The starting design is a 65-residue minibinder that lays two helices against a mostly helical patch of its target, the YlxR domain-containing protein of Brockia lithotrophica. All structures and effects described here are predicted, and none comes from a binding measurement.

Target sequence: MKHVPMRTCIGCGEERPKASLVRLVRTPEGDIAVDPTGRRPGRGAYLCPSRECFQRARKRRAFSRAFRMEVSEETLVKLEAEWEAYLRAREAEATSDPSGKIYAADAARGSAERGERSAPVGEET

Starting design: PPEEEKRRKLRKDLGYIMYYLGNKTYDIIQELKKTGDEKEARKKFRKLRRLMIRLMKNYAKKAAQ

The two are predicted to dock like this:
């Protein structure tokens, strides 16, 4: 029987299957990014896919501890924006998939798809 | 090219900053509609304005580098 990899959510502190958590990664510029596929290189940390766990992590200064860095106001603003976009994309995908599958929504993939598939509003007319 | 990648990253940062500010503006307006508390809404908008100024200064500084 294969091992189920486990990770701890930096928001709530619960140990959970890695597949049920969303990876965050430290970028070379000292920012923090959402890494839904888990394939980006760099130091990682894991968070439940919820607004509550994000706010808990922010209140506890868990990002600073996890990534061993000072986390600027700008970094938190960008991360919260990216997190909200990711959660919204994940929720939309879960409700629109008739198979009932729930994907770990890729905020970067969703943004690329909108940029690739969508024209600016005026071009459709 | 490193300069093209720098500009692309700066545009992405601005996108997230603007998205954040829009979400917070929407939240303040919805709370005002619900409570009618104009004084609290003005206080929150002043805080949001100060945050926006700090973020735009940092963006401009990075863009000039």
């Amino acid at each position: 029987m294969k091992h189920v990899p486990m990770r701890t959510c930096i928001g709530c502190g619960e140990e959970r299957p890695k597949a049920s958590l969303v990876r965050l990664v430290r970028t070379p510029e000292g920012d923090i990014a959402v890494d839904p596929t888990g394939r980006r290189p760099g130091r990682g940390a894991y968070l439940c896919p919820s607004r509550e766990c994000f706010q808990r992590a922010r209140k506890r200064r868990a990002f600073s501890r996890a990534f061993r860095m000072e986390v600027s106001e700008e970094t938190l603003v960008k991360l919260e924006a990216e997190w909200e976009a990711y959660l919204r994309a994940r929720e939309a995908e879960a409700t629109s998939d008739p198979s009932g599958k729930i994907y770990a929504a890729d905020a970067a993939r969703g943004s690329a798809e909108r940029g690739e598939r969508s024209a600016p509003v005026g071009e459709e007319t | 090219p490193p300069e093209e990648e720098k500009r692309r990253k700066l545009r992405k940062d601005l996108g997230y900053i603007m998205y954040y500010l829009g979400n917070k503006t929407y939240d303040i307006i919805q709370e005002l509609k619900k409570t009618g508390d104009e004084k609290e809404a003005r206080k929150k908008f002043r805080k949001l304005r100060r945050l926006m100024i700090r973020l735009m200064k940092n963006y401009a500084k990075k863009a000039a580098q």

From the binder's first helix, Y16, Y19 and Y20 cover the target between V77 and A85, and Y19 hydrogen-bonds to target R88. Binder K9, D13 and K24 form salt bridges with target E29, K78 and E80, respectively. From the second helix, L51 and L55 meet target V77, while R54 and K62 pair with target E73 and E74. Each candidate edits the binder and is compared with the template, the best design up to that point.

## Candidate 1: K62H

K62H is predicted to weaken binding greatly. In the template, this second-helix lysine bridges to target E74, although it also lies near the like-charged K78. Histidine is shorter and mostly neutral, so it probably cannot keep the bridge, and the candidate has no reliable pose.

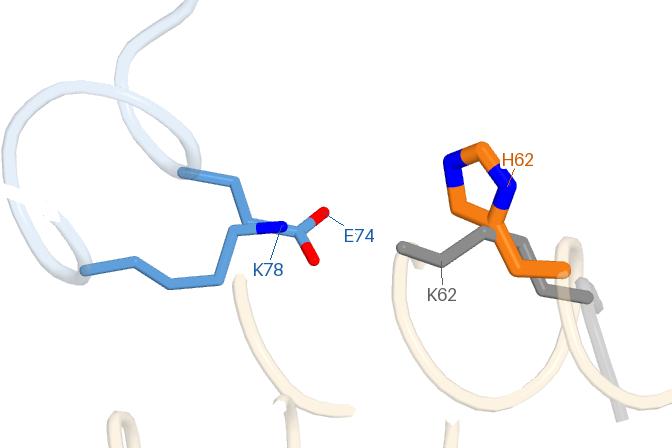
K62H overlaid on the template's pose near target E74 and K78, with the old side chain gray, the new one orange and target residues blue. These views use one predicted model apiece and draw its polar contacts as dashes; the description keeps to bonds found in a majority of the models.

## Candidate 2: I17M and E40K

With I17M and E40K together, predicted affinity decreases sharply. Binder I17, in the first helix, only grazes target E74, V77 and K78, and E40, in the second, makes no lasting contact. The candidate cannot be placed with confidence, and these sparse contacts do not show which edit is responsible.

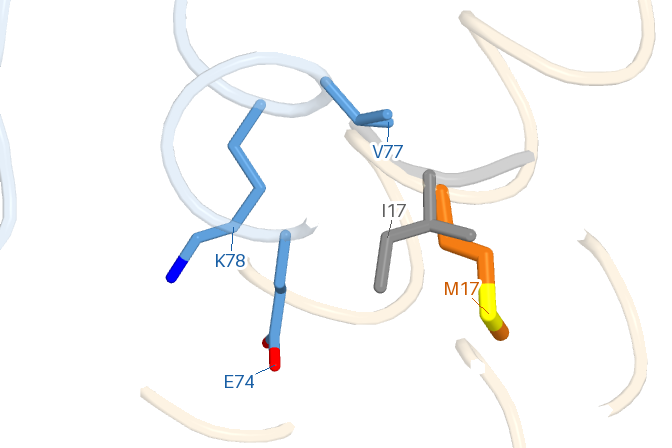
I17M overlaid on the template's pose near target E74, V77 and K78.

## Candidate 3: R54H

Predicted binding is weaker with R54H. The second-helix arginine forms a salt bridge with target E73, whereas the histidine variant has no dependable pose. A long, positively charged side chain seems to suit this acidic partner better.

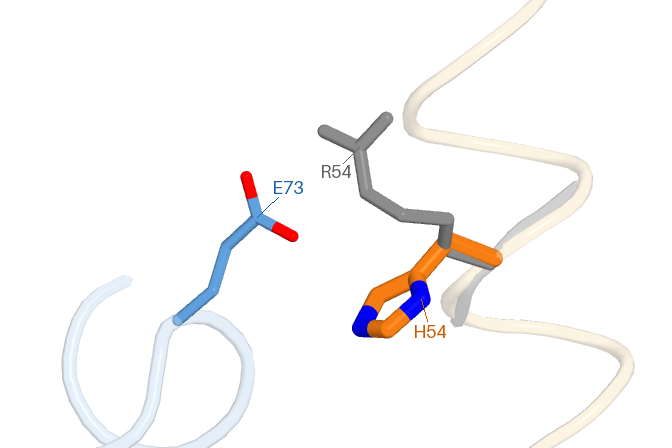
R54H overlaid on the template's pose near target E73.

## Candidate 4: E5K

E5K is predicted to strengthen binding greatly. Neither residue at this early first-helix position holds a steady contact with the target, though binder N23 gains a hydrogen bond to target R88 elsewhere. Reversing the charge may favor approach to a site rich in acidic residues, but no direct contact confirms this. The candidate becomes the template.

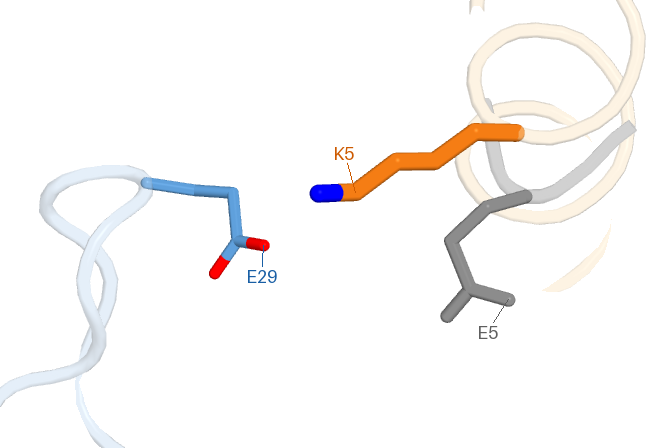
E5K shown with target E29.

## Candidate 5: Y16D

Predicted affinity falls steeply with Y16D. The tyrosine ring lies against target K78, A81 and E82 from the first helix. Aspartate offers little nonpolar surface and would bring a negative charge toward E82, either of which could explain why the pose becomes uncertain.

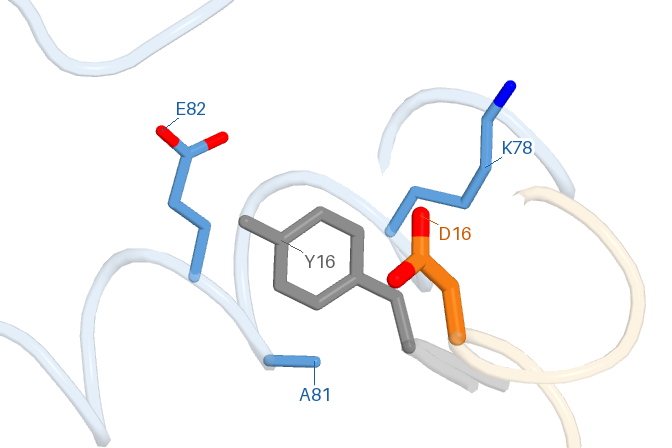
Y16D shown with target K78, A81 and E82.

## Candidate 6: D13Q

D13Q makes predicted binding much weaker. Binder D13 rests against target K78 and forms a salt bridge with it, despite the nearby negative charges of target D31 and E74. Glutamine removes both attraction and repulsion, and no trustworthy pose remains, suggesting that the bridge matters more.

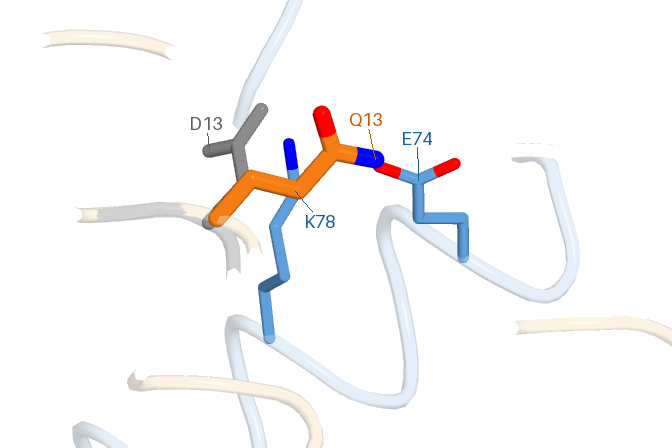
D13Q overlaid on the template's pose near target E74 and K78.

## Candidate 7: K5F and I17V

The pair K5F and I17V is predicted to weaken binding severely. One edit removes a positive charge that has no steady partner, and the other shortens a side chain that just brushes target E74, V77 and K78. The placement becomes unreliable, and the two effects cannot be separated.

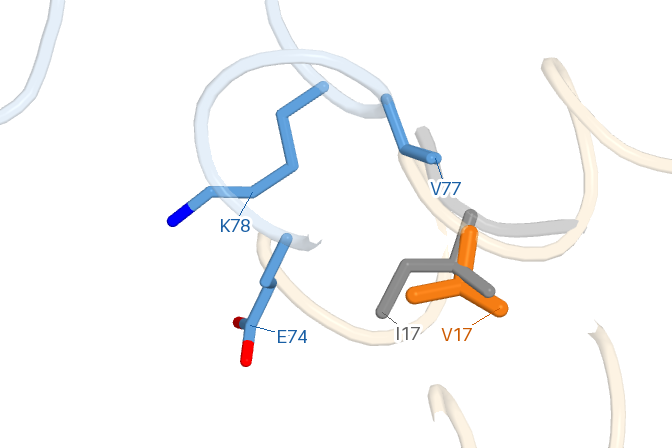
I17V overlaid on the template's pose near target E74, V77 and K78.

## Candidate 8: K5I

With K5I, predicted affinity decreases. Isoleucine, like lysine, makes no lasting target contact here, but the binder shifts and its Y19 comes to rest on target P120. Since lysine outperforms both glutamate and isoleucine, the positive charge itself may help from a distance.

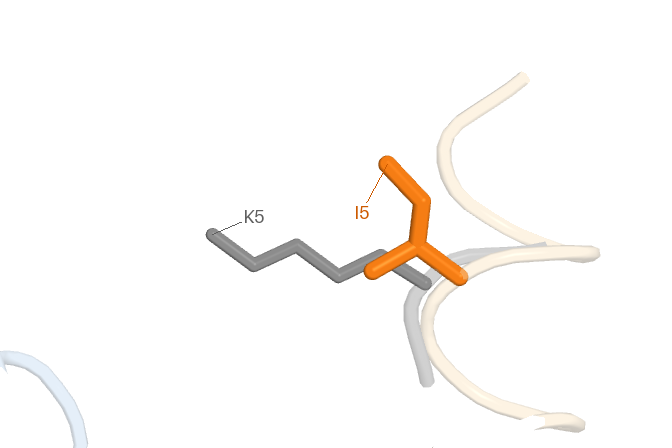
K5I with the template overlaid on the new pose and no target residue near enough to draw.

## Candidate 9: L51E

Predicted binding is far weaker for L51E. The second-helix leucine sits against target E73 and V77. Glutamate would put a negative charge beside an acid and a nonpolar valine, a likely reason that no clear pose emerges.

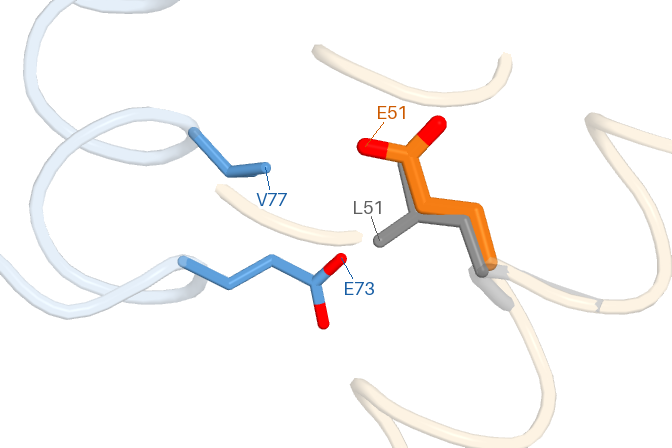
L51E overlaid on the template's pose near target E73 and V77.

## Candidate 10: D13E and Y16N

Combining D13E with Y16N brings a large decrease in predicted affinity. D13E keeps the charge that pairs with target K78 but lengthens the side chain, while Y16N replaces the ring covering K78, A81 and E82 with a small polar group. The pose is left undetermined, and either edit could be the cause.

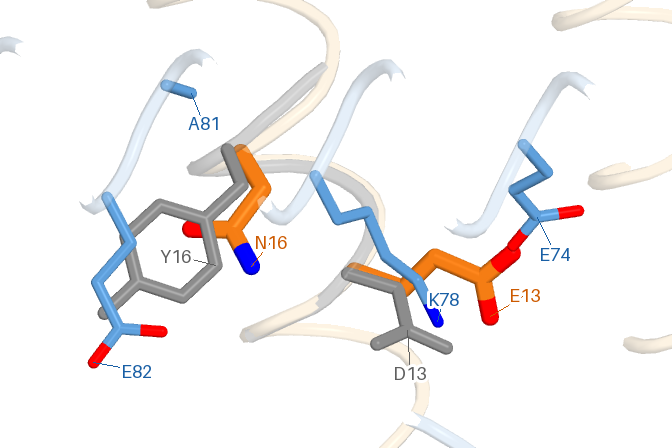
D13E and Y16N overlaid on the template's pose near target E74, K78, A81 and E82.

## Candidate 11: R50K and I53R

Together, R50K and I53R are predicted to strengthen binding. Neither second-helix position touches the target steadily before or after, although the pose shifts. The pair adds a positive charge, which may suit the acidic site, but the contacts do not explain the gain or assign it to one edit. Both edits join E5K in the template.

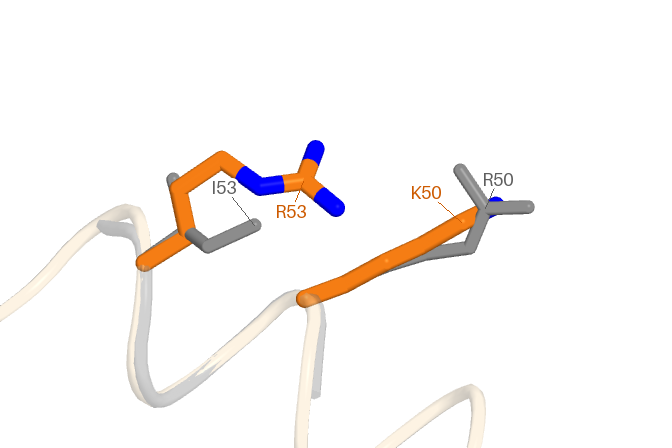
R50K and I53R with the previous template overlaid on the new pose and no target residue near enough to draw.

## Candidate 12: L55Q

L55Q is predicted to weaken binding substantially. This leucine contacts target E74 and V77 from the second helix. Polar glutamine is presumably a poorer cover for the valine, and the candidate finds no well-defined position on the target.

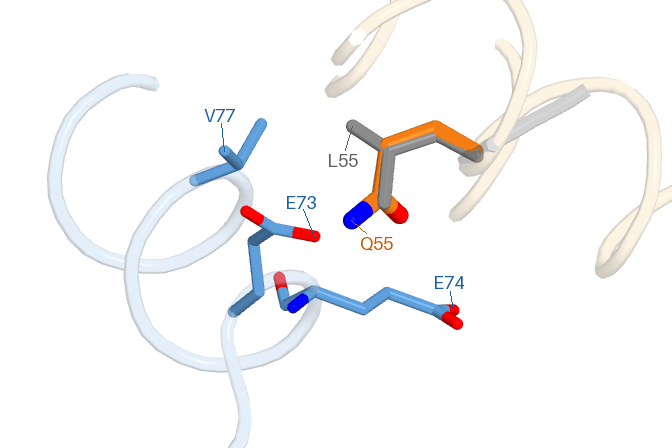
L55Q overlaid on the template's pose near target E73, E74 and V77.

## Candidate 13: Y16K

Predicted affinity drops sharply with Y16K. Lysine could in principle pair with target E82, but it gives up the ring's contact with K78, A81 and E82 and would approach the like charge of K78. Its pose is uncertain, as with aspartate, so this patch appears to prefer nonpolar surface to either charge.

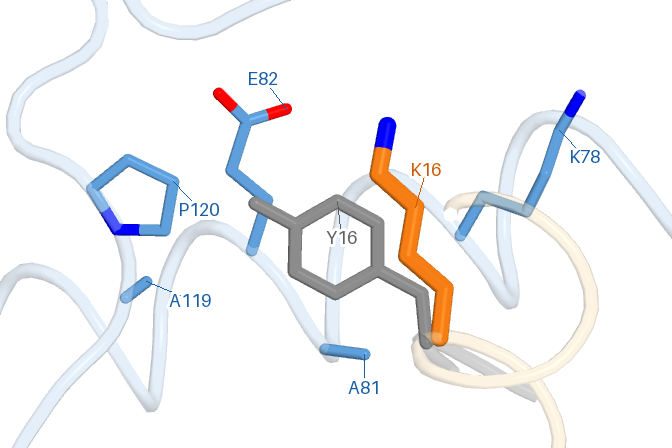
Y16K overlaid on the template's pose near target K78, A81 and E82.

## Candidate 14: D13N

For D13N, predicted binding is much weaker. Asparagine nearly matches aspartate in shape but cannot form the salt bridge with target K78, and the candidate lacks a reliable pose. This points to the charge as the important feature.

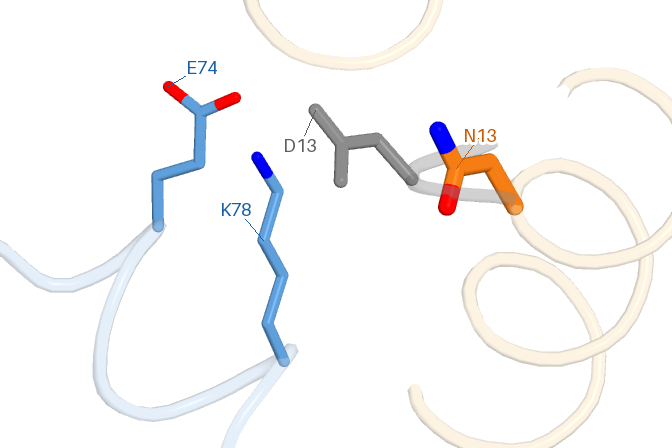
D13N shown with target E74 and K78.

## Candidate 15: K24E and L51M

K24E with L51M is predicted to weaken binding greatly. In this template, first-helix K24 bridges to target E80 while lying near target R58, and L51 rests on E73. Reversing the charge could turn the bridge into a repulsion, but methionine may also fit differently, so the loss of a clear pose cannot be traced to either alone.

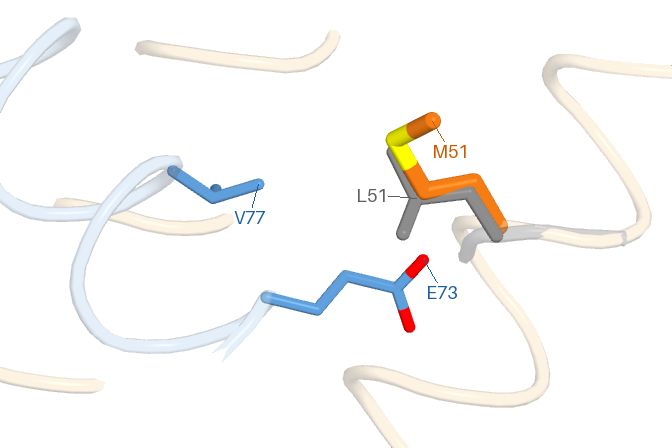
L51M overlaid on the template's pose near target E73 and V77.

## Candidate 16: Y16L

Predicted affinity increases with Y16L. Leucine keeps tyrosine's contacts with target K78, A81 and E82, while the pose shifts and binder I17 settles against target E74. Unlike the charged replacements, leucine preserves a nonpolar surface, and its smaller size may let the helix seat more closely. The edit is carried into the template.

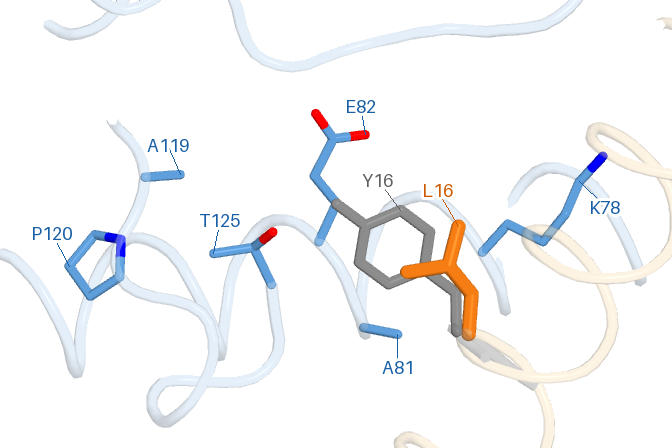
Y16L shown with target K78, A81 and E82.

## Candidate 17: N23R

N23R leaves predicted binding far weaker. In the current template, this first-helix asparagine makes only glancing contact with target E84 and R88. Arginine places a positive charge near target R51 and R88, and repulsion is the likely cost. Added positive charge evidently depends on its location.

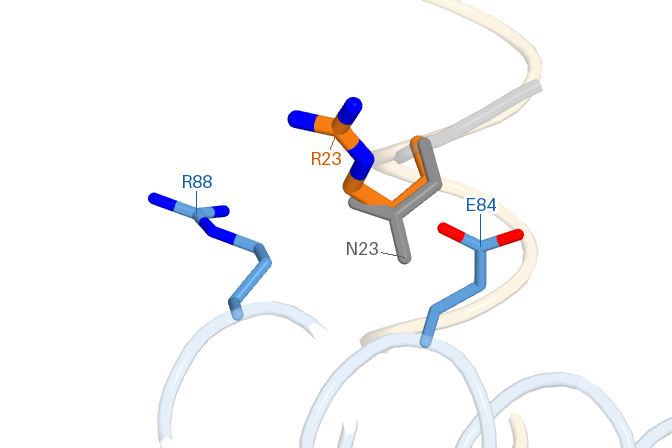
N23R shown with target E84 and R88.

## Candidate 18: I17Y

Predicted binding is essentially unchanged by I17Y. Isoleucine lies against target E74, whereas tyrosine meets V77 and K78 in a shifted pose. Binder L51 regains contact with V77, and binder D13 and K62 move away from the like charges of E74 and K78, respectively. These changes bring no net gain, so the template keeps I17.

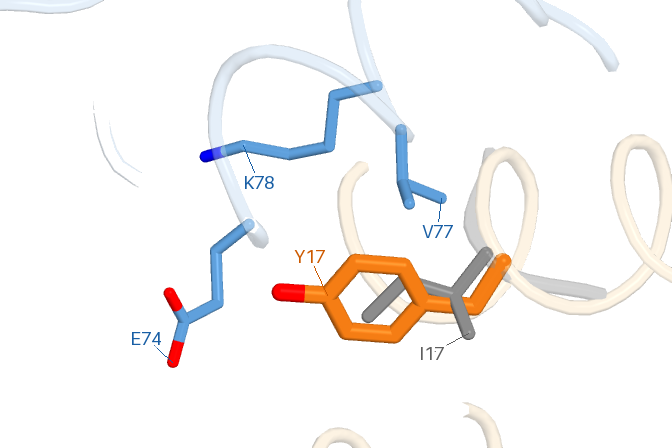
I17Y with the template overlaid on the new pose near target E74, V77 and K78.

## Candidate 19: D13A

With D13A, predicted affinity decreases greatly. Alanine loses the bridge to target K78 and scarcely reaches either it or E74. The binder shifts, and its K9 loses both contact with target E29 and a salt bridge to D31. Binder D27 gains a bridge to target R51, but binder K24 also approaches that positive charge. The aspartate thus appears to help hold the first helix in place.

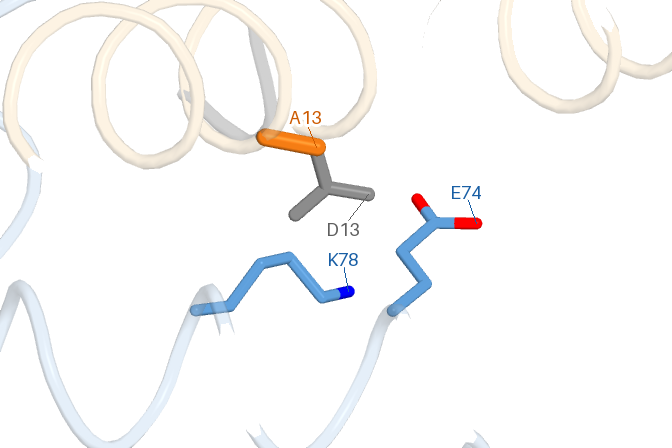
D13A with the template overlaid on the new pose near target E74 and K78.

## What the target favors

The best design is candidate 16, which carries E5K, Y16L, R50K and I53R. Its predicted binding is much stronger than that of the starting design, and its interface is modelled with confidence.

Final design: PPEEKKRRKLRKDLGLIMYYLGNKTYDIIQELKKTGDEKEARKKFRKLRKLMRRLMKNYAKKAAQ

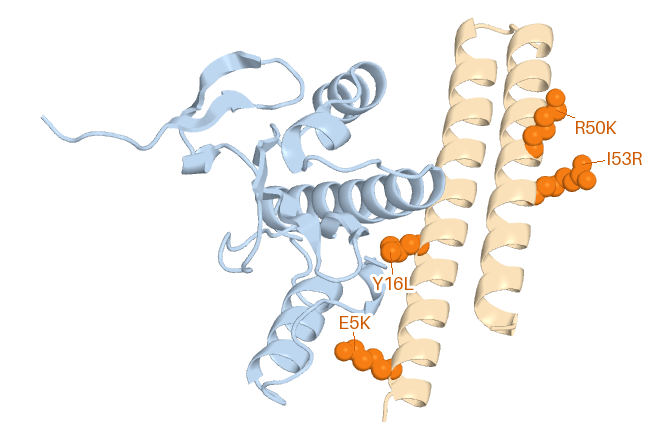
The whole final complex, with the target pale blue, the binder pale orange and side chains that differ from the start as orange spheres.

The predictions favor a nonpolar center bordered by matched charges. Binder position 16 does best with leucine against target K78, A81 and E82, and leucines at 51 and 55 suit the surface around E73, E74 and V77. Position 17 accepts isoleucine or tyrosine. Binder Y19 and Y20 extend the packing along the target, though neither is tested by an edit.

Around this center, the predictions favor aspartate at binder position 13 for target K78, arginine at 54 for E73 and lysine at 62 for E74. Binder K9 and K24 add bridges to target D31 and E80, and binder N58 hydrogen-bonds to E74, but their individual worth is not isolated. Away from direct contact, lysine at 5 and the K50 and R53 pair are preferred. The changes to avoid are charged residues at 16, an acid at 51, a polar residue at 55, neutral replacements at 13, histidine at 54 or 62, and arginine at 23, where it faces the target's own arginines.